Student: The target is the regulatory protein RecX from Bacteroidota: MSKPPYISYEAALAKLQSFCAYQERCHQEVRKKLMDLGVYGERLDEIVADLIEDNFLNEERFAHAFAGGKFRVKSWGRLRIQRELKAKNVSAYCIRKALKNELPEEEYFPKLLELLRKKNRLINKGDYYSRSKKLAQYAQYRGYESHLIWEAIKIVLNEEEEE

The starting design is a 70-residue minibinder: MSREEEIDARRLSTLRVLIERYAAAGGRARLLPDDPGEARLILPDGRERAVADMSLEEAVAEIERDARRR

Computed backbone of the complex, before any changes:
């Protein structure tokens, strides 16, 4: 019976330490990398434990970096950030904390307004109804809540009329 | 098994490894029941906390702190 590809514990740990040092990683990425190296079962769990103990791997830190980065750089809303973190198998506990800490309420609605102002300036033609539909679709795709989107659209389109 | 239960099961596997490691150093932390969605971290001083309501890093810190007291 042929043996599967094999790597020593120490070599696998060193590779995973480098993998985590390059950028923040979620548990899903780390487990996949280990499985690609032929590490499974208890050995996989032992290496993961080592990475956590030595602060190479931290699910909460990953969730905060992801949420903060997507909000600040990509202007993603809470619904999309939550959906993407769930897809990365981040725990519900860590998702809730990251959203609370990295998307503060006082910054959230202004971010949505800024997003829609920029998008509205790119729309060349259209009446109020046509523009509002395009803005709503755009913000919904970015993961903002519907009630906030309509509030923001009202503000943005009334500003245009005053100009 | 739901996606949330799969996530909990993987977290439980990691915590079991840590509890075994610290048991050799005198730690007495436990995980019960074996159901991933209902598991609680139980400390010998009587404190317990649902694994679902803590980060993995918080759980590791509690296990380590318990072992140091021994």

Where do they meet?

Tutor: All structures and binding effects here are inferred by computation, not observed. The binder's first helix runs from target Asn89 and Ser91, past target Arg31, to an acidic target helix bearing Glu46, Asp50 and Glu53. A binder loop and the second helix meet target Glu60, Tyr93 and Lys97.

Student: Where does the binder mutant with Met54Val and Ser55Leu stand relative to the start?

Tutor: It is predicted to fall far behind. In the binder's loop, Met54 grazes target Tyr93, while Ser55 rests against that ring and hydrogen-bonds to target Glu60. Leucine cannot make that bond, which may matter, but the mutant has no reliable placement to inspect.

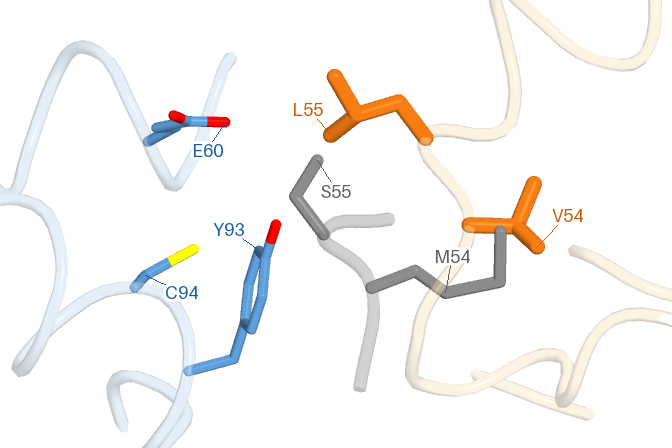
Ser55Leu and Met54Val overlaid on the earlier pose, with old side chains gray, new ones orange, and target Glu60, Tyr93 and Cys94 blue. Throughout, dashed lines are the polar contacts of just the one model drawn; the text counts only contacts that most of the models share.

Student: Explain what Glu20Ala does to binding.

Tutor: Predicted binding is about unchanged. Glu20, on the binder's first helix, sits near the like charge of target Glu42. Alanine removes that apparently tolerable repulsion and makes no lasting contact. The starting design stays.

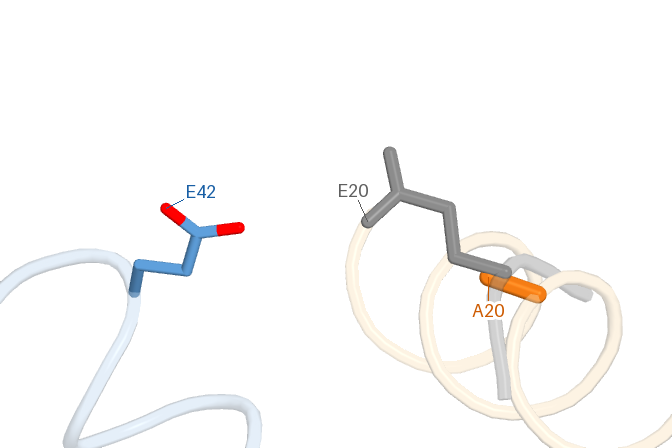
Glu20Ala beside target Glu42.

Student: Do Ile7Thr and Arg21Gln reduce the binder's hold?

Tutor: Yes, the modelled hold is greatly reduced. Binder position 7 shifts its packing from target Asn89 to Ser91. Binder Arg21 forms salt bridges with target Asp50 and Glu53 and hydrogen-bonds to the Glu46 backbone, whereas neutral glutamine only brushes this patch. Losing the charge is a plausible cause, though the replacements are not separated.

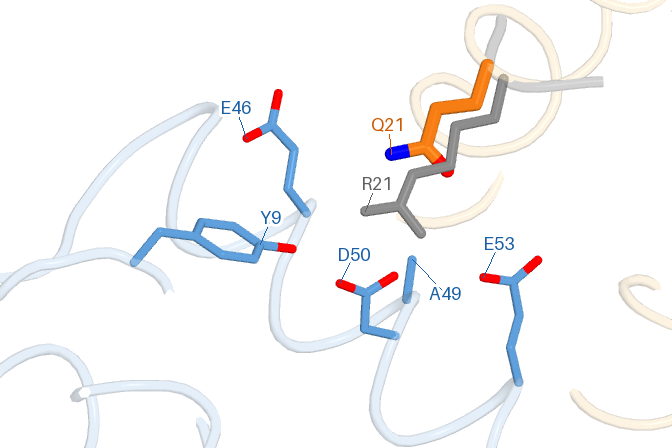
Arg21Gln with target Glu46, Asp50 and Glu53.

Student: Do Arg3Tyr and Leu18Lys do anything to binding at all?

Tutor: Yes, they are predicted to weaken it greatly. Binder position 3 trades a hydrogen bond to target Asn89 for packing against Lys86 and Asn89. Binder Lys18 keeps leucine's contacts with target Ala49 and Glu53 and adds a salt bridge to the latter. However, binder Arg10, Thr14 and Arg21 each lose a hydrogen bond, suggesting that the helix sits less well.

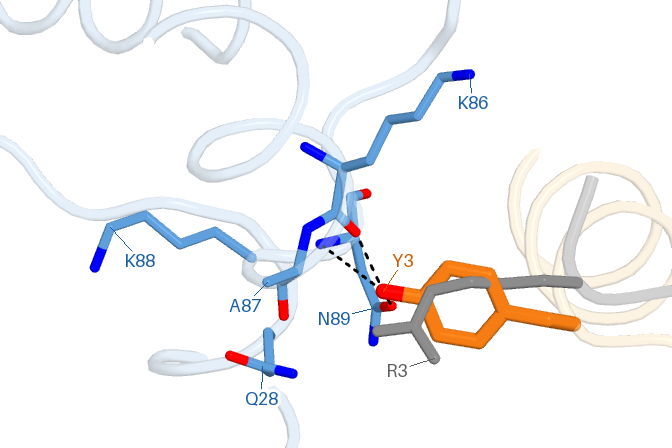
Arg3Tyr near target Gln28, Lys86 and Asn89.

Student: Would Arg21His with Asp53Gly hurt how the binder sticks?

Tutor: Yes, it is predicted to hurt badly, and no dependable bound arrangement emerges. Histidine, shorter and mostly neutral, is unlikely to reproduce binder Arg21's salt bridges. Binder Asp53 only skims target Tyr93 and Arg96, but glycine could loosen its loop.

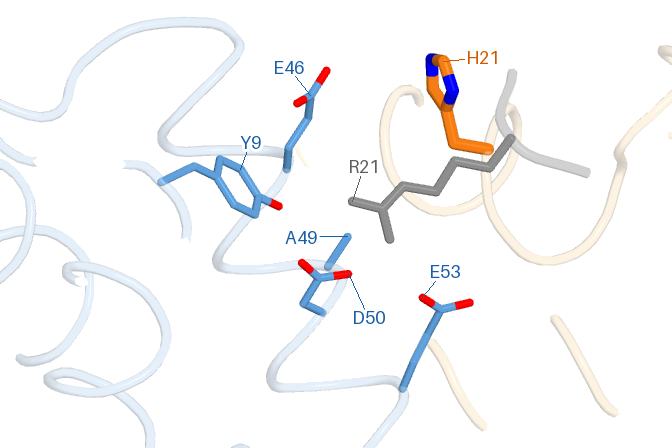
Arg21His overlaid on the earlier pose, with target Glu46, Asp50 and Glu53.

Student: Where does Glu4Arg stand against the best design so far?

Tutor: Behind it in predicted binding. Neither side chain at this first-helix position steadily touches the target, and binder Glu57 gains packing against target Glu60. The contacts do not explain the decline.

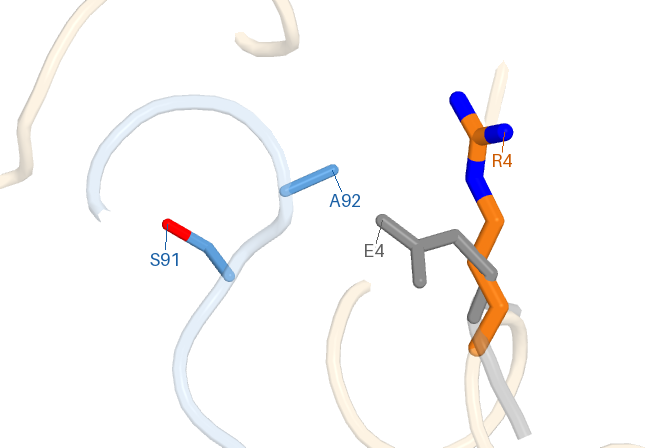
Glu4Arg with target Ser91 and Ala92.

Student: Explain what Leu56Phe and Glu57Asp do to binding.

Tutor: They sharply impair computed binding. On the binder's second helix, Phe56 presses against target His27 and Ile52, which leucine scarcely reaches. Binder Asp57 keeps glutamate's contacts with target Asn58 and the Glu59 backbone, and adds a hydrogen bond to the Glu60 backbone while approaching that residue's negative charge. Repulsion or the ring's bulk may outweigh the added contacts.

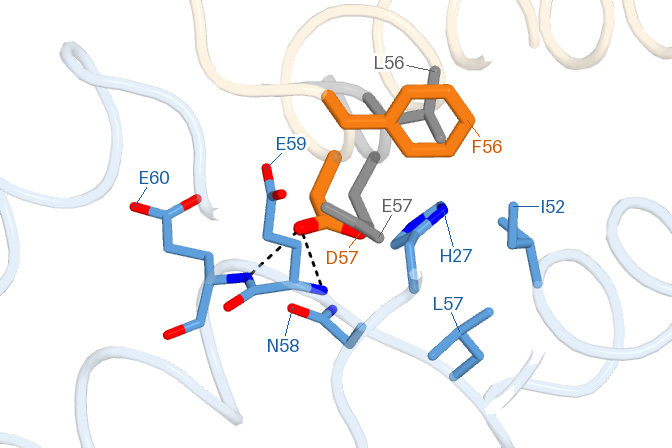
Glu57Asp and Leu56Phe among target His27, Ile52, Asn58, Glu59 and Glu60.

Student: Do Arg11Leu and Asp53Met loosen the binder's hold?

Tutor: Yes, the expected hold is far weaker, with no trustworthy placement. Binder Arg11 originally lies against target Ser91, and binder Asp53 near target Arg96. Hydrophobic replacements may suit these polar surroundings poorly.

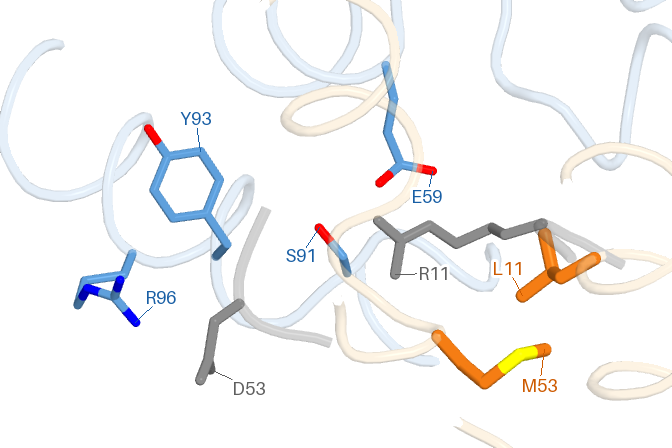
Arg11Leu and Asp53Met with target Glu59, Ser91, Tyr93 and Arg96.

Student: Do Ile7Phe and Glu57Ala affect binding at all?

Tutor: Yes, they strengthen predicted binding, and this mutant becomes the best design so far. Binder Ile7 contacts target Asn89, while the larger phenylalanine also reaches His27, Gln28 and Arg31. Binder Ala57 gives up the hydrogen bond to target Glu59's backbone but removes a negative charge from an acidic neighbourhood. Either could help. Nearby bonds rearrange too: binder Arg11 gains one to target Asn89's backbone, and binder Arg10 loses one to target Arg31.

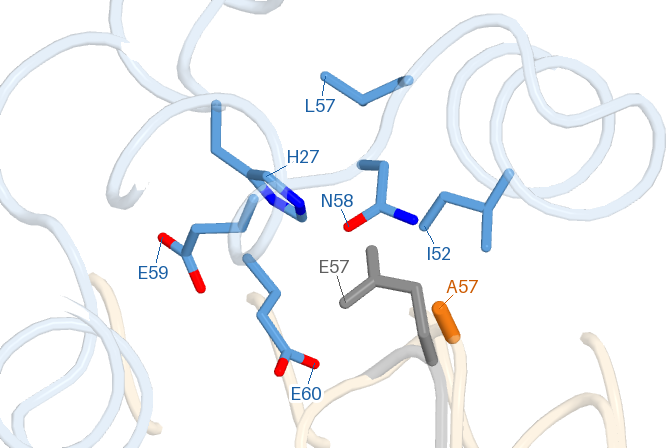
Glu57Ala near target Asn58, Glu59 and Glu60.

Student: Would adding Arg11Val and Leu18Trp hurt?

Tutor: Yes, predicted binding suffers severely, and the binder's position becomes uncertain. Binder Arg11 now has a salt bridge to target Glu59 besides its bond to Asn89, and valine's side chain can supply neither. Tryptophan may also be too bulky where binder Leu18 meets target Ala49 and Glu53.

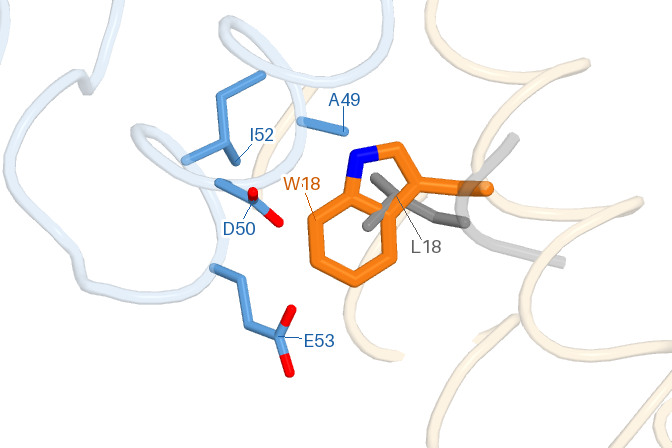
Leu18Trp with target Ala49, Asp50, Ile52 and Glu53.

Student: Where does Thr14Ile stand relative to the best design so far?

Tutor: It is predicted to come out ahead, and it carries forward. Binder Thr14 lies against target Ala49, while isoleucine covers Val48 as well. A larger nonpolar side chain probably fits this hydrophobic spot on the acidic helix better.

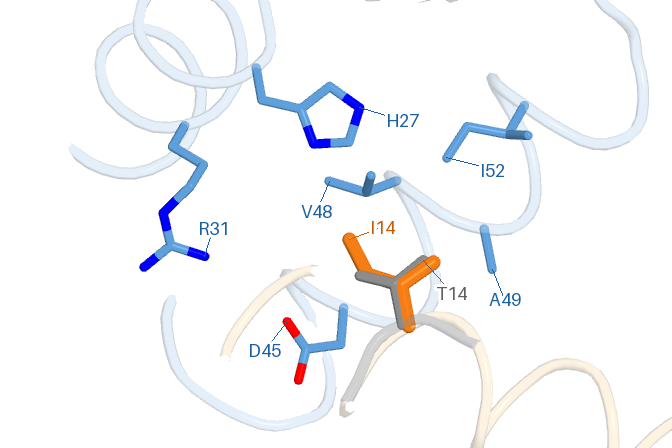
Thr14Ile with target Asp45, Val48, Ala49 and Ile52.

Student: Explain the effect of Ala52Met with Glu64Met.

Tutor: They leave modelled binding about the same, and neither is kept. Binder loop position 52 only grazes target Tyr93 either way. On the second helix, Met64 removes a like charge near target Glu53 but makes little contact.

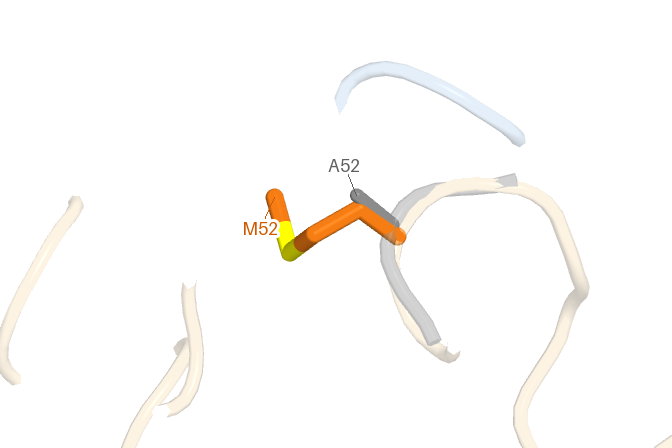
Ala52Met, with no target residue near enough to draw.

Student: Do Arg11Asn and Asp53Tyr reduce the hold?

Tutor: Yes, the predicted hold drops steeply. Binder Asn11 hydrogen-bonds to target His27 in place of arginine's contacts with Glu59, Asn89 and Ser91. Binder Asp53 by now forms a salt bridge with target Arg96, which tyrosine forfeits. Binder Phe7 also loses some packing, so several losses may contribute.

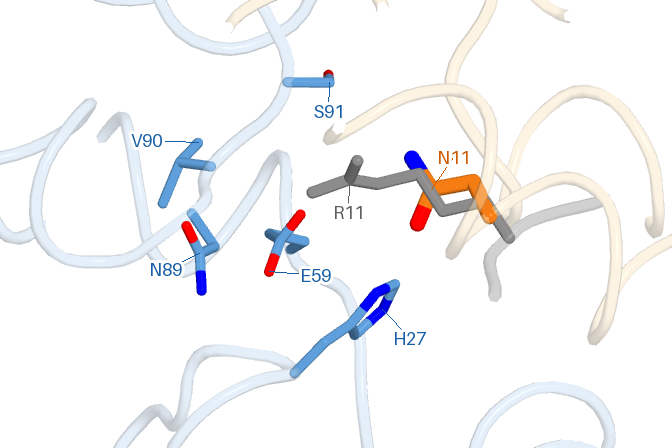
Arg11Asn among target His27, Glu59, Asn89 and Ser91.

Student: Does Arg10Val do anything to binding?

Tutor: Not really, it is predicted to be about neutral, so arginine stays. Both side chains lean on target Arg31. Valine removes the repulsion with that residue but also a salt bridge to target Asp45, and the effects may cancel.

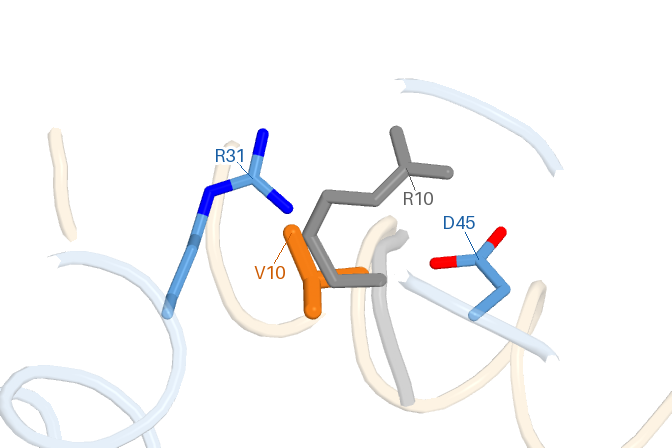
Arg10Val beside target Arg31 and Asp45.

Student: Would Ile42Val with Ile63Leu hurt how the binder sticks?

Tutor: No, the pair is actually expected to help, and both are kept. Binder positions 42, on the second strand, and 63, on the second helix, make no lasting target contact before or after. Internal packing might change, but the interface contacts do not explain the gain.

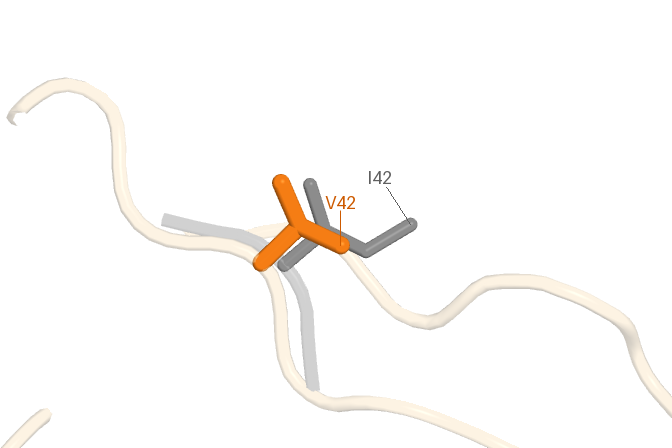
Ile42Val, with no target residue within drawing range.

Student: Where does the mutant with Arg21Glu and Asp53Asn stand?

Tutor: Far behind the best design so far in predicted binding, with no convincing docked arrangement. Glutamate would face target Glu46, Asp50 and Glu53, all now salt-bridged to binder Arg21, so repulsion is likely. Asparagine also removes the charge that pairs with target Arg96.

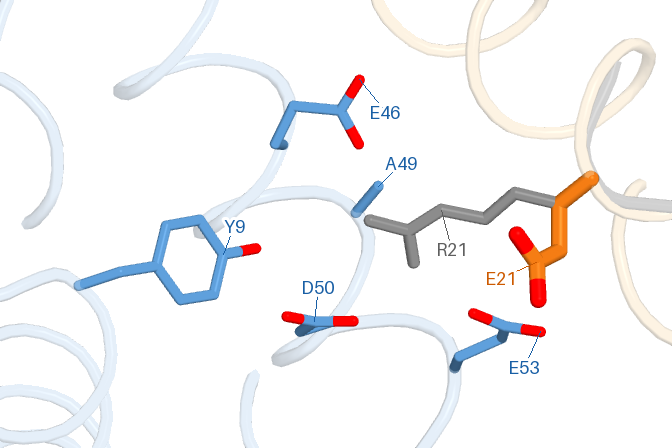
Arg21Glu overlaid on the earlier pose, with target Glu46, Asp50 and Glu53.

Student: Which design is best overall?

Tutor: The one carrying Ile7Phe, Thr14Ile, Ile42Val, Glu57Ala and Ile63Leu. It has a confidently modelled interface and is predicted to bind far better than the start: MSREEEFDARRLSILRVLIERYAAAGGRARLLPDDPGEARLVLPDGRERAVADMSLAEAVAELERDARRR

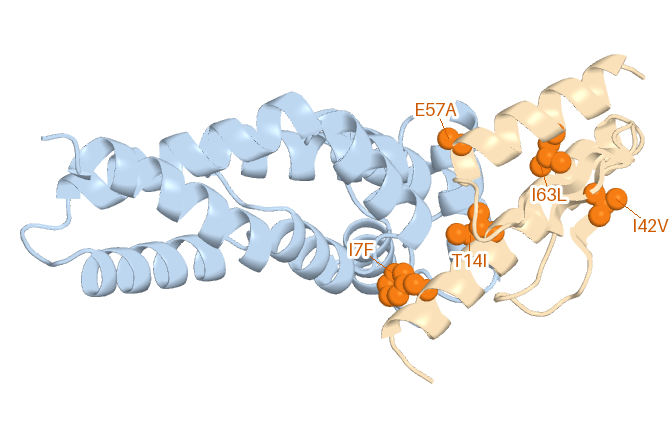
The final complex, with the target pale blue, the binder pale orange and side chains that differ from the start as orange spheres.

Student: What does this target want from a binder?

Tutor: The predictions favor a first helix combining nonpolar packing with well-placed arginines. Binder Ile14 covers target Val48 and Ala49, the only gain traced to a single replacement, and binder Val17 and Leu18 extend that surface. Binder Phe7 spreads across target His27, Gln28, Arg31 and Asn89, though its gain comes paired with binder Ala57.

Binder Arg21 meets the target's Glu46, Asp50 and Glu53, while binder Arg11 links target Glu59 and Asn89. Farther along, binder Asp53, Ser55 and Glu58 offer polar partners to target Arg96, Glu60 and Lys97, respectively.

The predictions discourage replacing binder Arg11, Arg21, Asp53 or Ser55, putting charge or bulk at position 18, or combining Phe56 with Asp57, although all that evidence comes from paired replacements. Simply removing a like charge brings no clear gain at binder positions 10, 20 or 64. What they favor is fuller nonpolar packing with the key salt bridges intact.